# Designing a nanobody against PNO1

The target is the pre-rRNA-processing protein PNO1 from Hamiltosporidium, possibly just one domain of it.

Target sequence: MESQEIKSVKIPFYKHNLIKKEWFKIYTPIVNHCYLQLRMNLATHSIDLRATPHTKDLSVLTRVEQYINSIIIGFNPEDIVDMLSDSNIYYDSFNFSEVKTLKNEHLPRAIGRVVGREGKTKKAIELATKTKILVMDSNVHIIGRSEGIEIAKDSICRLIMGSQPGKIYNRLRIISSKLKDKHFGFEIIKNDKN

Starting nanobody, numbered sequentially along the chain: QVQLVESGGGLVQAGDSLRVSCAGSGFDLDKYAMGWFRQAPGKEREFVASIFDDDGISYADSVRGRFTISRDNAESMMYLQMNSLKPEDTAVYYCAALEILEDGGYLPVAEVYWGQGTQVTVSS

Every structure and binding outcome here is a computed prediction, not a measurement.

## 1. p.Ala96Phe

The binder's Ala96, in CDR3, rests against the target's Phe24. Would p.Ala96Phe beat the starting design at binding? Probably not; it is predicted to fall short. No reliable pose emerges, perhaps because a second ring crowds Phe24.

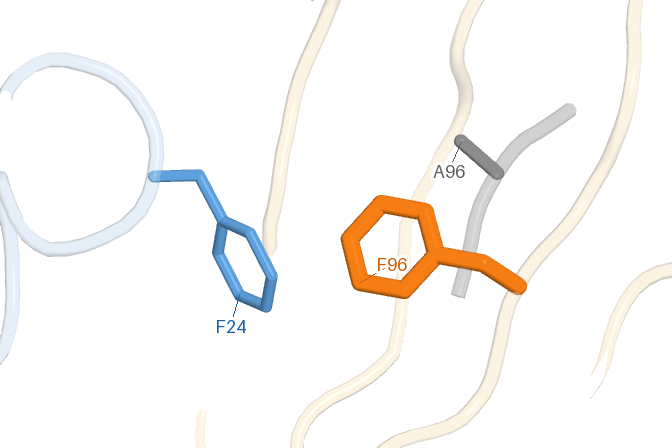
The p.Ala96Phe substitution beside Phe24, with the old side chain gray, the new one orange and target residues blue. Throughout, dashed lines are the polar contacts of just the one model drawn; the text goes by what most predictions agree on, which may be fewer bonds.

## 2. p.Ser58Asp and p.Leu101Phe

In CDR2, Ser58 contacts the target's Lys21 and hydrogen-bonds to Glu22 and Lys25, while CDR3's Leu101 grazes target Met40. Would this pair be preferred over the current lead, still the starting design? No, the lead is predicted to bind better. The variant's placement is uncertain. Aspartate might repel Glu22, but either substitution could be responsible.

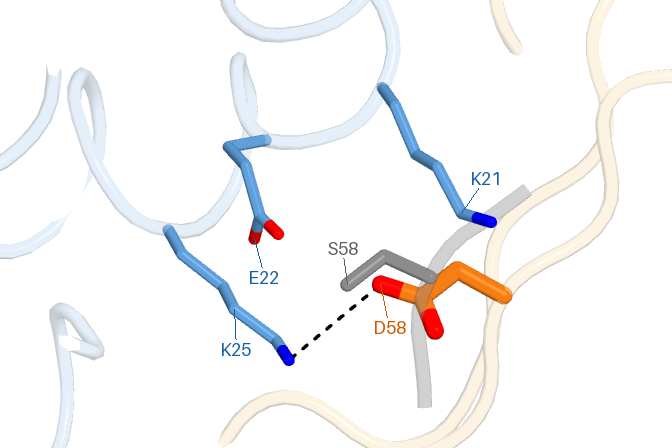
The p.Ser58Asp substitution near target Lys21, Glu22 and Lys25.

## 3. p.Gly35Trp

Gly35, in CDR1, lies just within reach of target Phe24. Does tryptophan here make a better, worse or equivalent binder? Worse, by prediction, with no convincing complex. The space beside Phe24 is probably too tight for an indole ring.

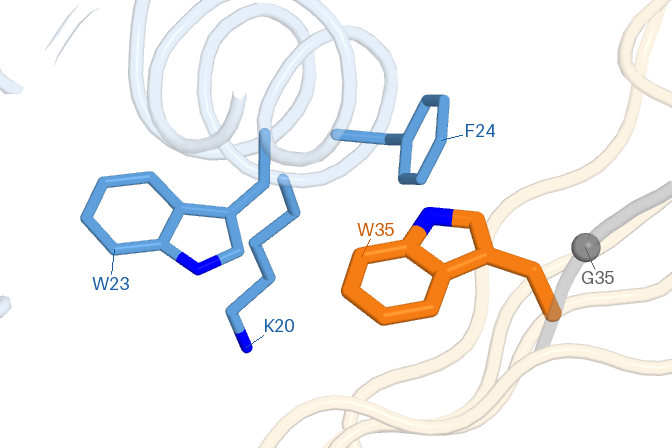
The p.Gly35Trp substitution near target Lys20, Trp23 and Phe24.

## 4. p.Ser58Arg and p.Leu98Phe

Ser58 hydrogen-bonds to target Glu22 and Lys25, and CDR3's Leu98 lies against target Phe24 and Tyr27. If built, would this variant outdo the lead? Probably not; it is expected to bind less well, and its pose is unresolved. Arginine may sit poorly near the target's lysines, or phenylalanine may be too bulky.

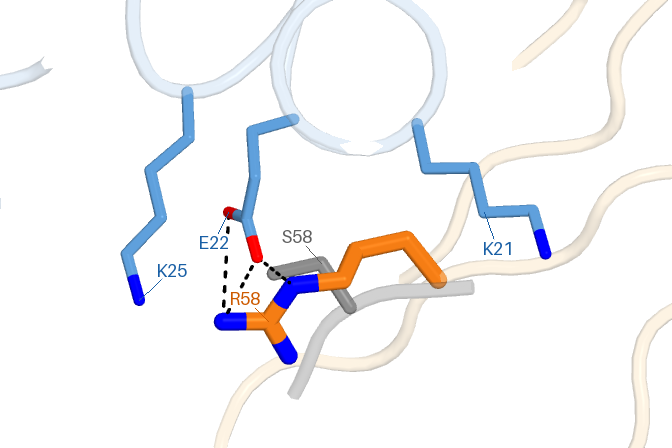
The p.Ser58Arg substitution near target Lys21, Glu22 and Lys25.

## 5. p.Leu107Ile

CDR3's Leu107 leans on Arg39, in a target strand. Would isoleucine be preferred? No; neither is predicted to bind better, so leucine stays. Ile107 only brushes target Leu38 and Arg39, though its similar size and hydrophobicity may make the exchange tolerable.

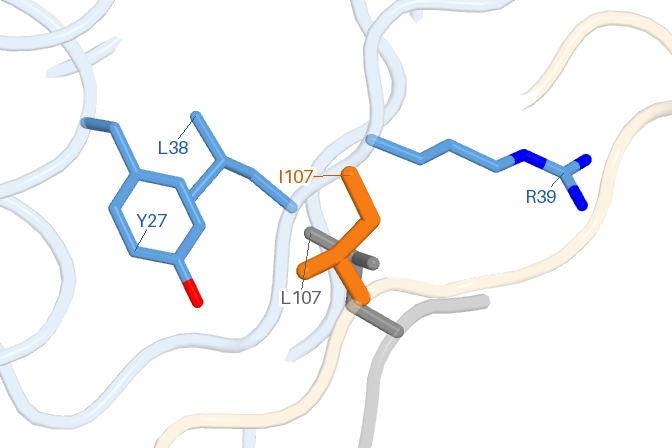
The p.Leu107Ile substitution near target Tyr27, Leu38 and Arg39.

## 6. p.Ser50Tyr

Ser50, in CDR2, sits against target Phe24. Is a tyrosine version better, worse or equivalent? The prediction is worse, with no dependable binding mode. A large ring probably takes up room that Phe24 needs.

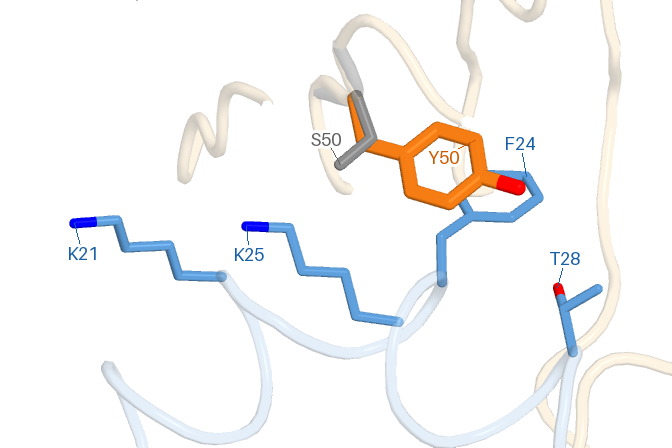
The p.Ser50Tyr substitution overlaid on the lead's pose, near target Lys21, Phe24, Lys25 and Thr28.

## 7. p.Phe52Tyr and p.Gly56Thr

In CDR2, Phe52 lies against target Lys20, and Gly56 skims Lys21. Would these substitutions together beat the lead? Probably not; predicted binding is weaker, and the variant finds no clear position. The extra hydroxyl at 52 may be unwelcome, or the loop may need glycine's flexibility at 56.

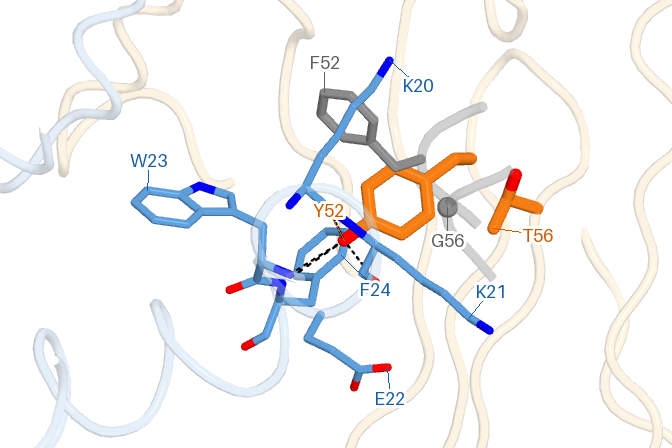
The p.Phe52Tyr and p.Gly56Thr substitutions beside target residues Lys20 through Phe24.

## 8. p.Tyr106Trp

CDR3's Tyr106 contacts the target's Ile6, Arg39 and Arg50. Would tryptophan be preferred? Yes, it is predicted to bind better, and this design becomes the lead.

Trp106 keeps those partners and adds Gln37, Leu38, Asp48 and Leu49. Its broader ring covers more of the target's strands, which plausibly outweighs the loss of a backbone hydrogen bond from binder Ala110 to target Tyr27.

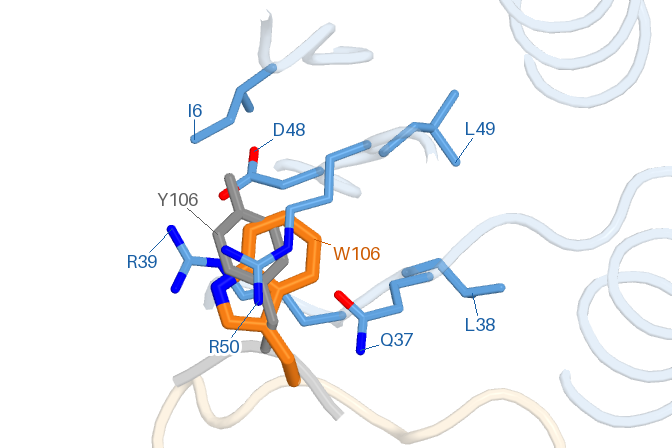
The p.Tyr106Trp substitution among target Ile6, Gln37, Leu38, Arg39, Asp48, Leu49 and Arg50.

## 9. p.Trp106Glu and p.Ala110Arg

Trp106 spreads across the strands around target Arg39 and Arg50, while Ala110, also in CDR3, now only grazes Tyr27. Is this pair better, worse or equivalent? Better, by prediction, and both substitutions carry forward.

Glu106 makes only slight contact with the two arginines, though its charge may suit them. Arg110 restores the backbone hydrogen bond to Tyr27, binder Gly105 gains one to Arg39, and Leu107 settles against both arginines. The loop seems to find another good fit without the ring, but neither substitution can claim the credit alone.

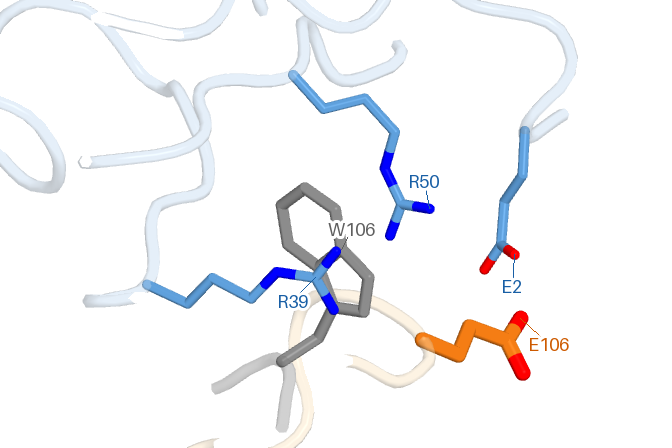
The p.Trp106Glu substitution near target Glu2, Arg39 and Arg50, with the old binder overlaid on the new pose.

## 10. p.Ser50Thr and p.Ile100Asn

Ser50 adjoins target Phe24, and CDR3's Ile100 lightly touches target Lys20, Trp23 and Met40. Would this variant surpass the current lead? Probably not; it is predicted to fall far short, with no trustworthy pose. Threonine's added methyl could crowd Phe24, or polar asparagine could be a poor match for Trp23 and Met40.

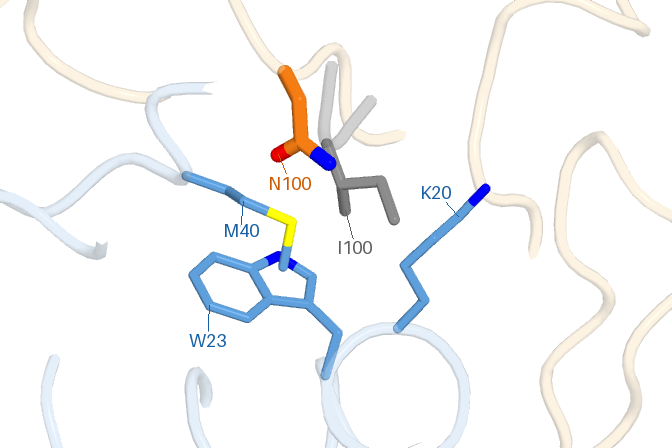
The p.Ile100Asn substitution near target Lys20, Trp23 and Met40.

## 11. p.Gly105Tyr and p.Leu107Asp

Gly105 makes a backbone hydrogen bond to target Arg39. Leu107 now contacts target Gln37, Leu38, Arg39 and Arg50, with a backbone hydrogen bond to the last. Would this pair be preferred? No, the lead is expected to bind far better. The variant cannot be placed reliably. Tyrosine may distort the loop, and aspartate gives up leucine's nonpolar surface, however fitting its charge looks.

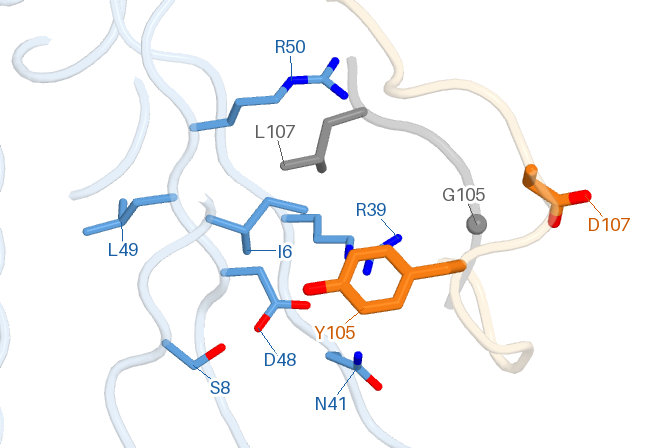
The p.Gly105Tyr and p.Leu107Asp substitutions overlaid on the lead's pose, near target Arg39, Asn41 and Arg50.

## 12. p.Leu98Phe

Leu98 nestles among the target's Trp23, Phe24 and Tyr27. Is phenylalanine, on its own this time, better, worse or equivalent? Far worse, the prediction says, and no settled complex appears. Aromatic neighbors do not guarantee room for another ring, and leucine's shape probably fits them better.

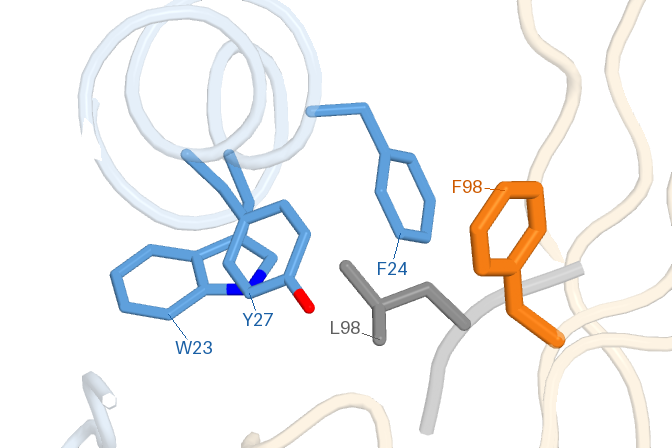
The p.Leu98Phe substitution among target Trp23, Phe24 and Tyr27.

## 13. p.Gly35Met

Gly35 still makes only marginal contact with target Phe24. Would a flexible methionine beat the lead? Probably not; predicted binding is much weaker and the pose is uncertain. Together with the tryptophan result, this suggests little room for a side chain here.

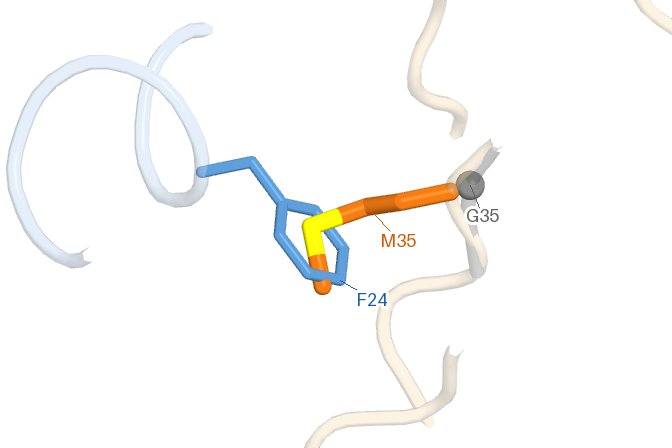
The p.Gly35Met substitution overlaid on the lead's pose, beside target Phe24.

## 14. p.Ile100Phe and p.Leu101Tyr

Ile100 brushes target Lys20, Trp23 and Met40, and Leu101 skims Met40 and Leu42. Would two aromatics be preferred? Yes, the variant is predicted to bind far better, and it becomes the lead.

Phe100 fits against target His16, Ile19, Lys20, Trp23 and Met40, while Tyr101 rests on Leu42. Elsewhere, binder Asp53 gains a salt bridge to Lys20, and Glu99 and Glu106 gain backbone hydrogen bonds to Trp23 and Arg39, respectively. The rings probably fill a loosely occupied, largely hydrophobic patch, though their separate contributions are unknown.

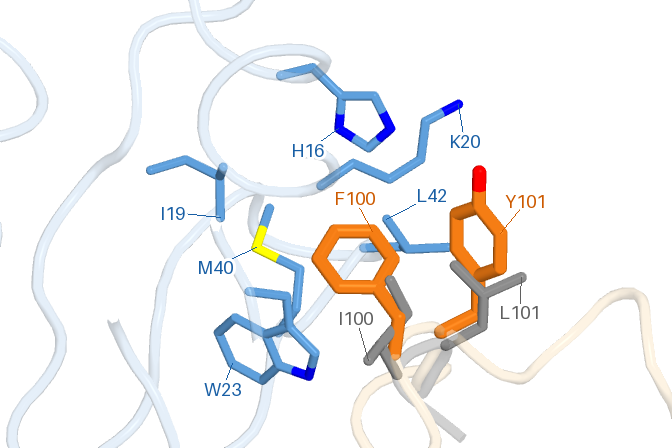
The p.Ile100Phe and p.Leu101Tyr substitutions near target His16, Ile19, Lys20, Trp23, Met40 and Leu42.

## 15. p.Ser50Asp and p.Gly105Pro

Ser50 flanks target Phe24, and Gly105's backbone hydrogen-bonds to target Arg39. Is this pair better, worse or equivalent? Far worse in the prediction, with no credible placement. Aspartate may bury a charge against Phe24, while proline restricts the backbone. Either could account for the loss.

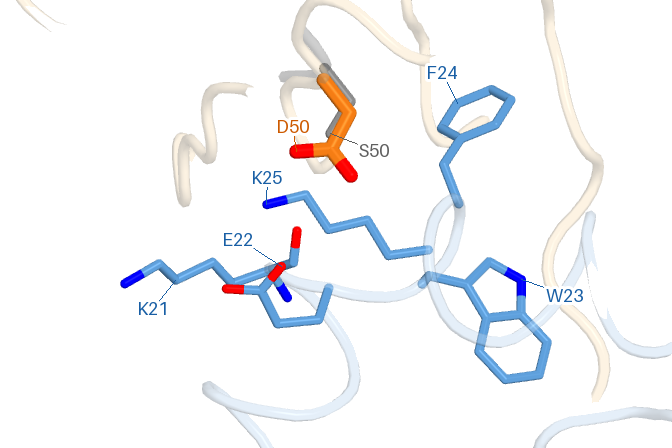
The p.Ser50Asp substitution overlaid on the lead's pose, beside target residues Lys21 through Lys25.

## 16. p.Asp103Gly

CDR3's Asp103 makes glancing contact with target Asn41. Would glycine beat the lead? Probably not; the two are predicted to be about even, and aspartate stays. Gly103 has no consistent target contact, suggesting that this side chain contributes little.

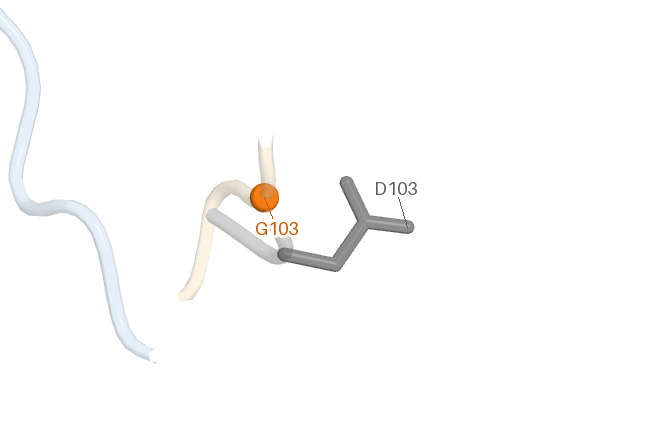
The p.Asp103Gly substitution, with no target residue close enough to draw.

## 17. p.Ser50Trp and p.Arg110Ile

Ser50 borders target Phe24, while Arg110 lies against target Tyr27 and makes a backbone hydrogen bond to it. Would this variant be preferred? No, the lead is predicted to bind far better. The variant's pose is unresolved. Crowding at position 50 would echo the tyrosine result, but losing arginine may matter too.

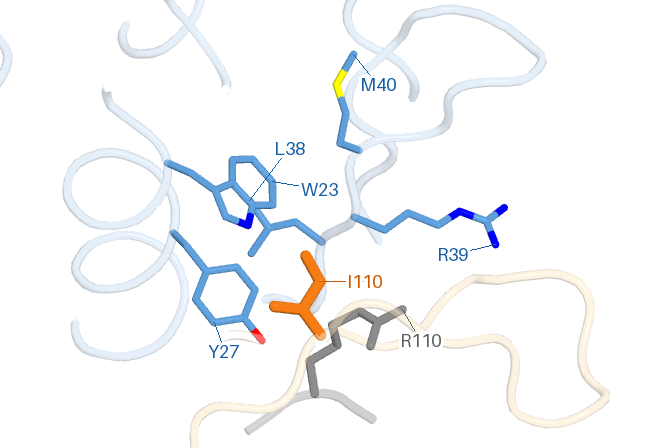
The p.Arg110Ile substitution overlaid on the lead's pose, near target Trp23, Tyr27, Leu38, Arg39 and Met40.

## 18. p.Leu98Asp

Leu98 remains tucked against target Trp23, Phe24 and Tyr27. Is aspartate better, worse or equivalent? It is predicted to be far worse.

Asp98 hydrogen-bonds to Trp23 and still contacts Phe24, but loses Tyr27. Binder Phe100 reaches target Leu42, and Tyr101 gains backbone hydrogen bonds with Met40 and Leu42. However, the Asp53 salt bridge to Lys20 disappears, as do binder Asp61's hydrogen bonds to target Asn76 and Glu78. Burying a charge among aromatic rings probably costs more than the new contacts repay.

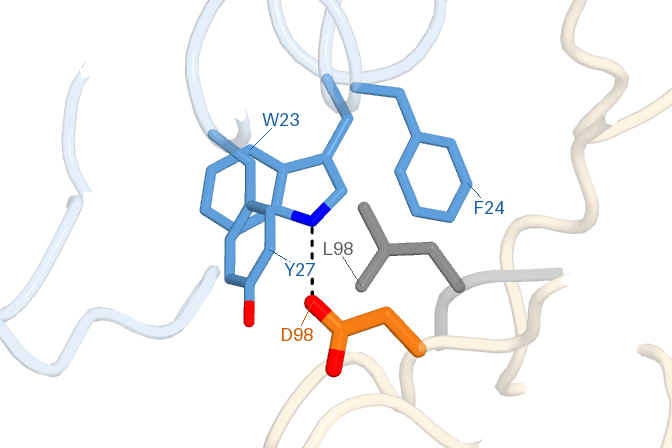
The p.Leu98Asp substitution among target Trp23, Phe24 and Tyr27.

## What the predictions favor

The best overall is design 14, which differs from the start by p.Ile100Phe, p.Leu101Tyr, p.Tyr106Glu and p.Ala110Arg. It is predicted to bind far better than the starting nanobody, with moderate confidence in the modelled interface.

Final sequence: QVQLVESGGGLVQAGDSLRVSCAGSGFDLDKYAMGWFRQAPGKEREFVASIFDDDGISYADSVRGRFTISRDNAESMMYLQMNSLKPEDTAVYYCAALEFYEDGGELPVREVYWGQGTQVTVSS

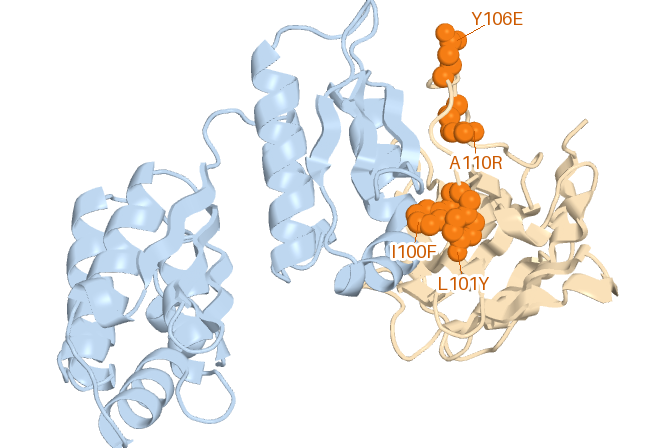
The final complex, with the target pale blue, the binder pale orange and side chains that differ from the start as orange spheres.

The target's Phe24 appears to anchor the interface, surrounded by binder Ala33, Phe37, Phe47, Ser50, Ala96 and Leu98. The predictions favor keeping positions 35, 50 and 96 small, and keeping leucine at 98 over a ring or a charge. Bulk seems more useful at 100 and 101, where an aromatic pair covers the patch around target Trp23, Met40 and Leu42.

Along the target's strands, the favored loop has glycine at 105, an aliphatic side chain at 107, and Glu106 paired with Arg110, making backbone hydrogen bonds to target Arg39, Arg50 and Tyr27. Position 103 tolerates losing its side chain. In CDR2, the safer course is to keep Phe52 and Asp53 at target Lys20, and Ser58 between Glu22 and Lys25.

Above all, the predictions argue against crowding Phe24 or burying a charge beside it.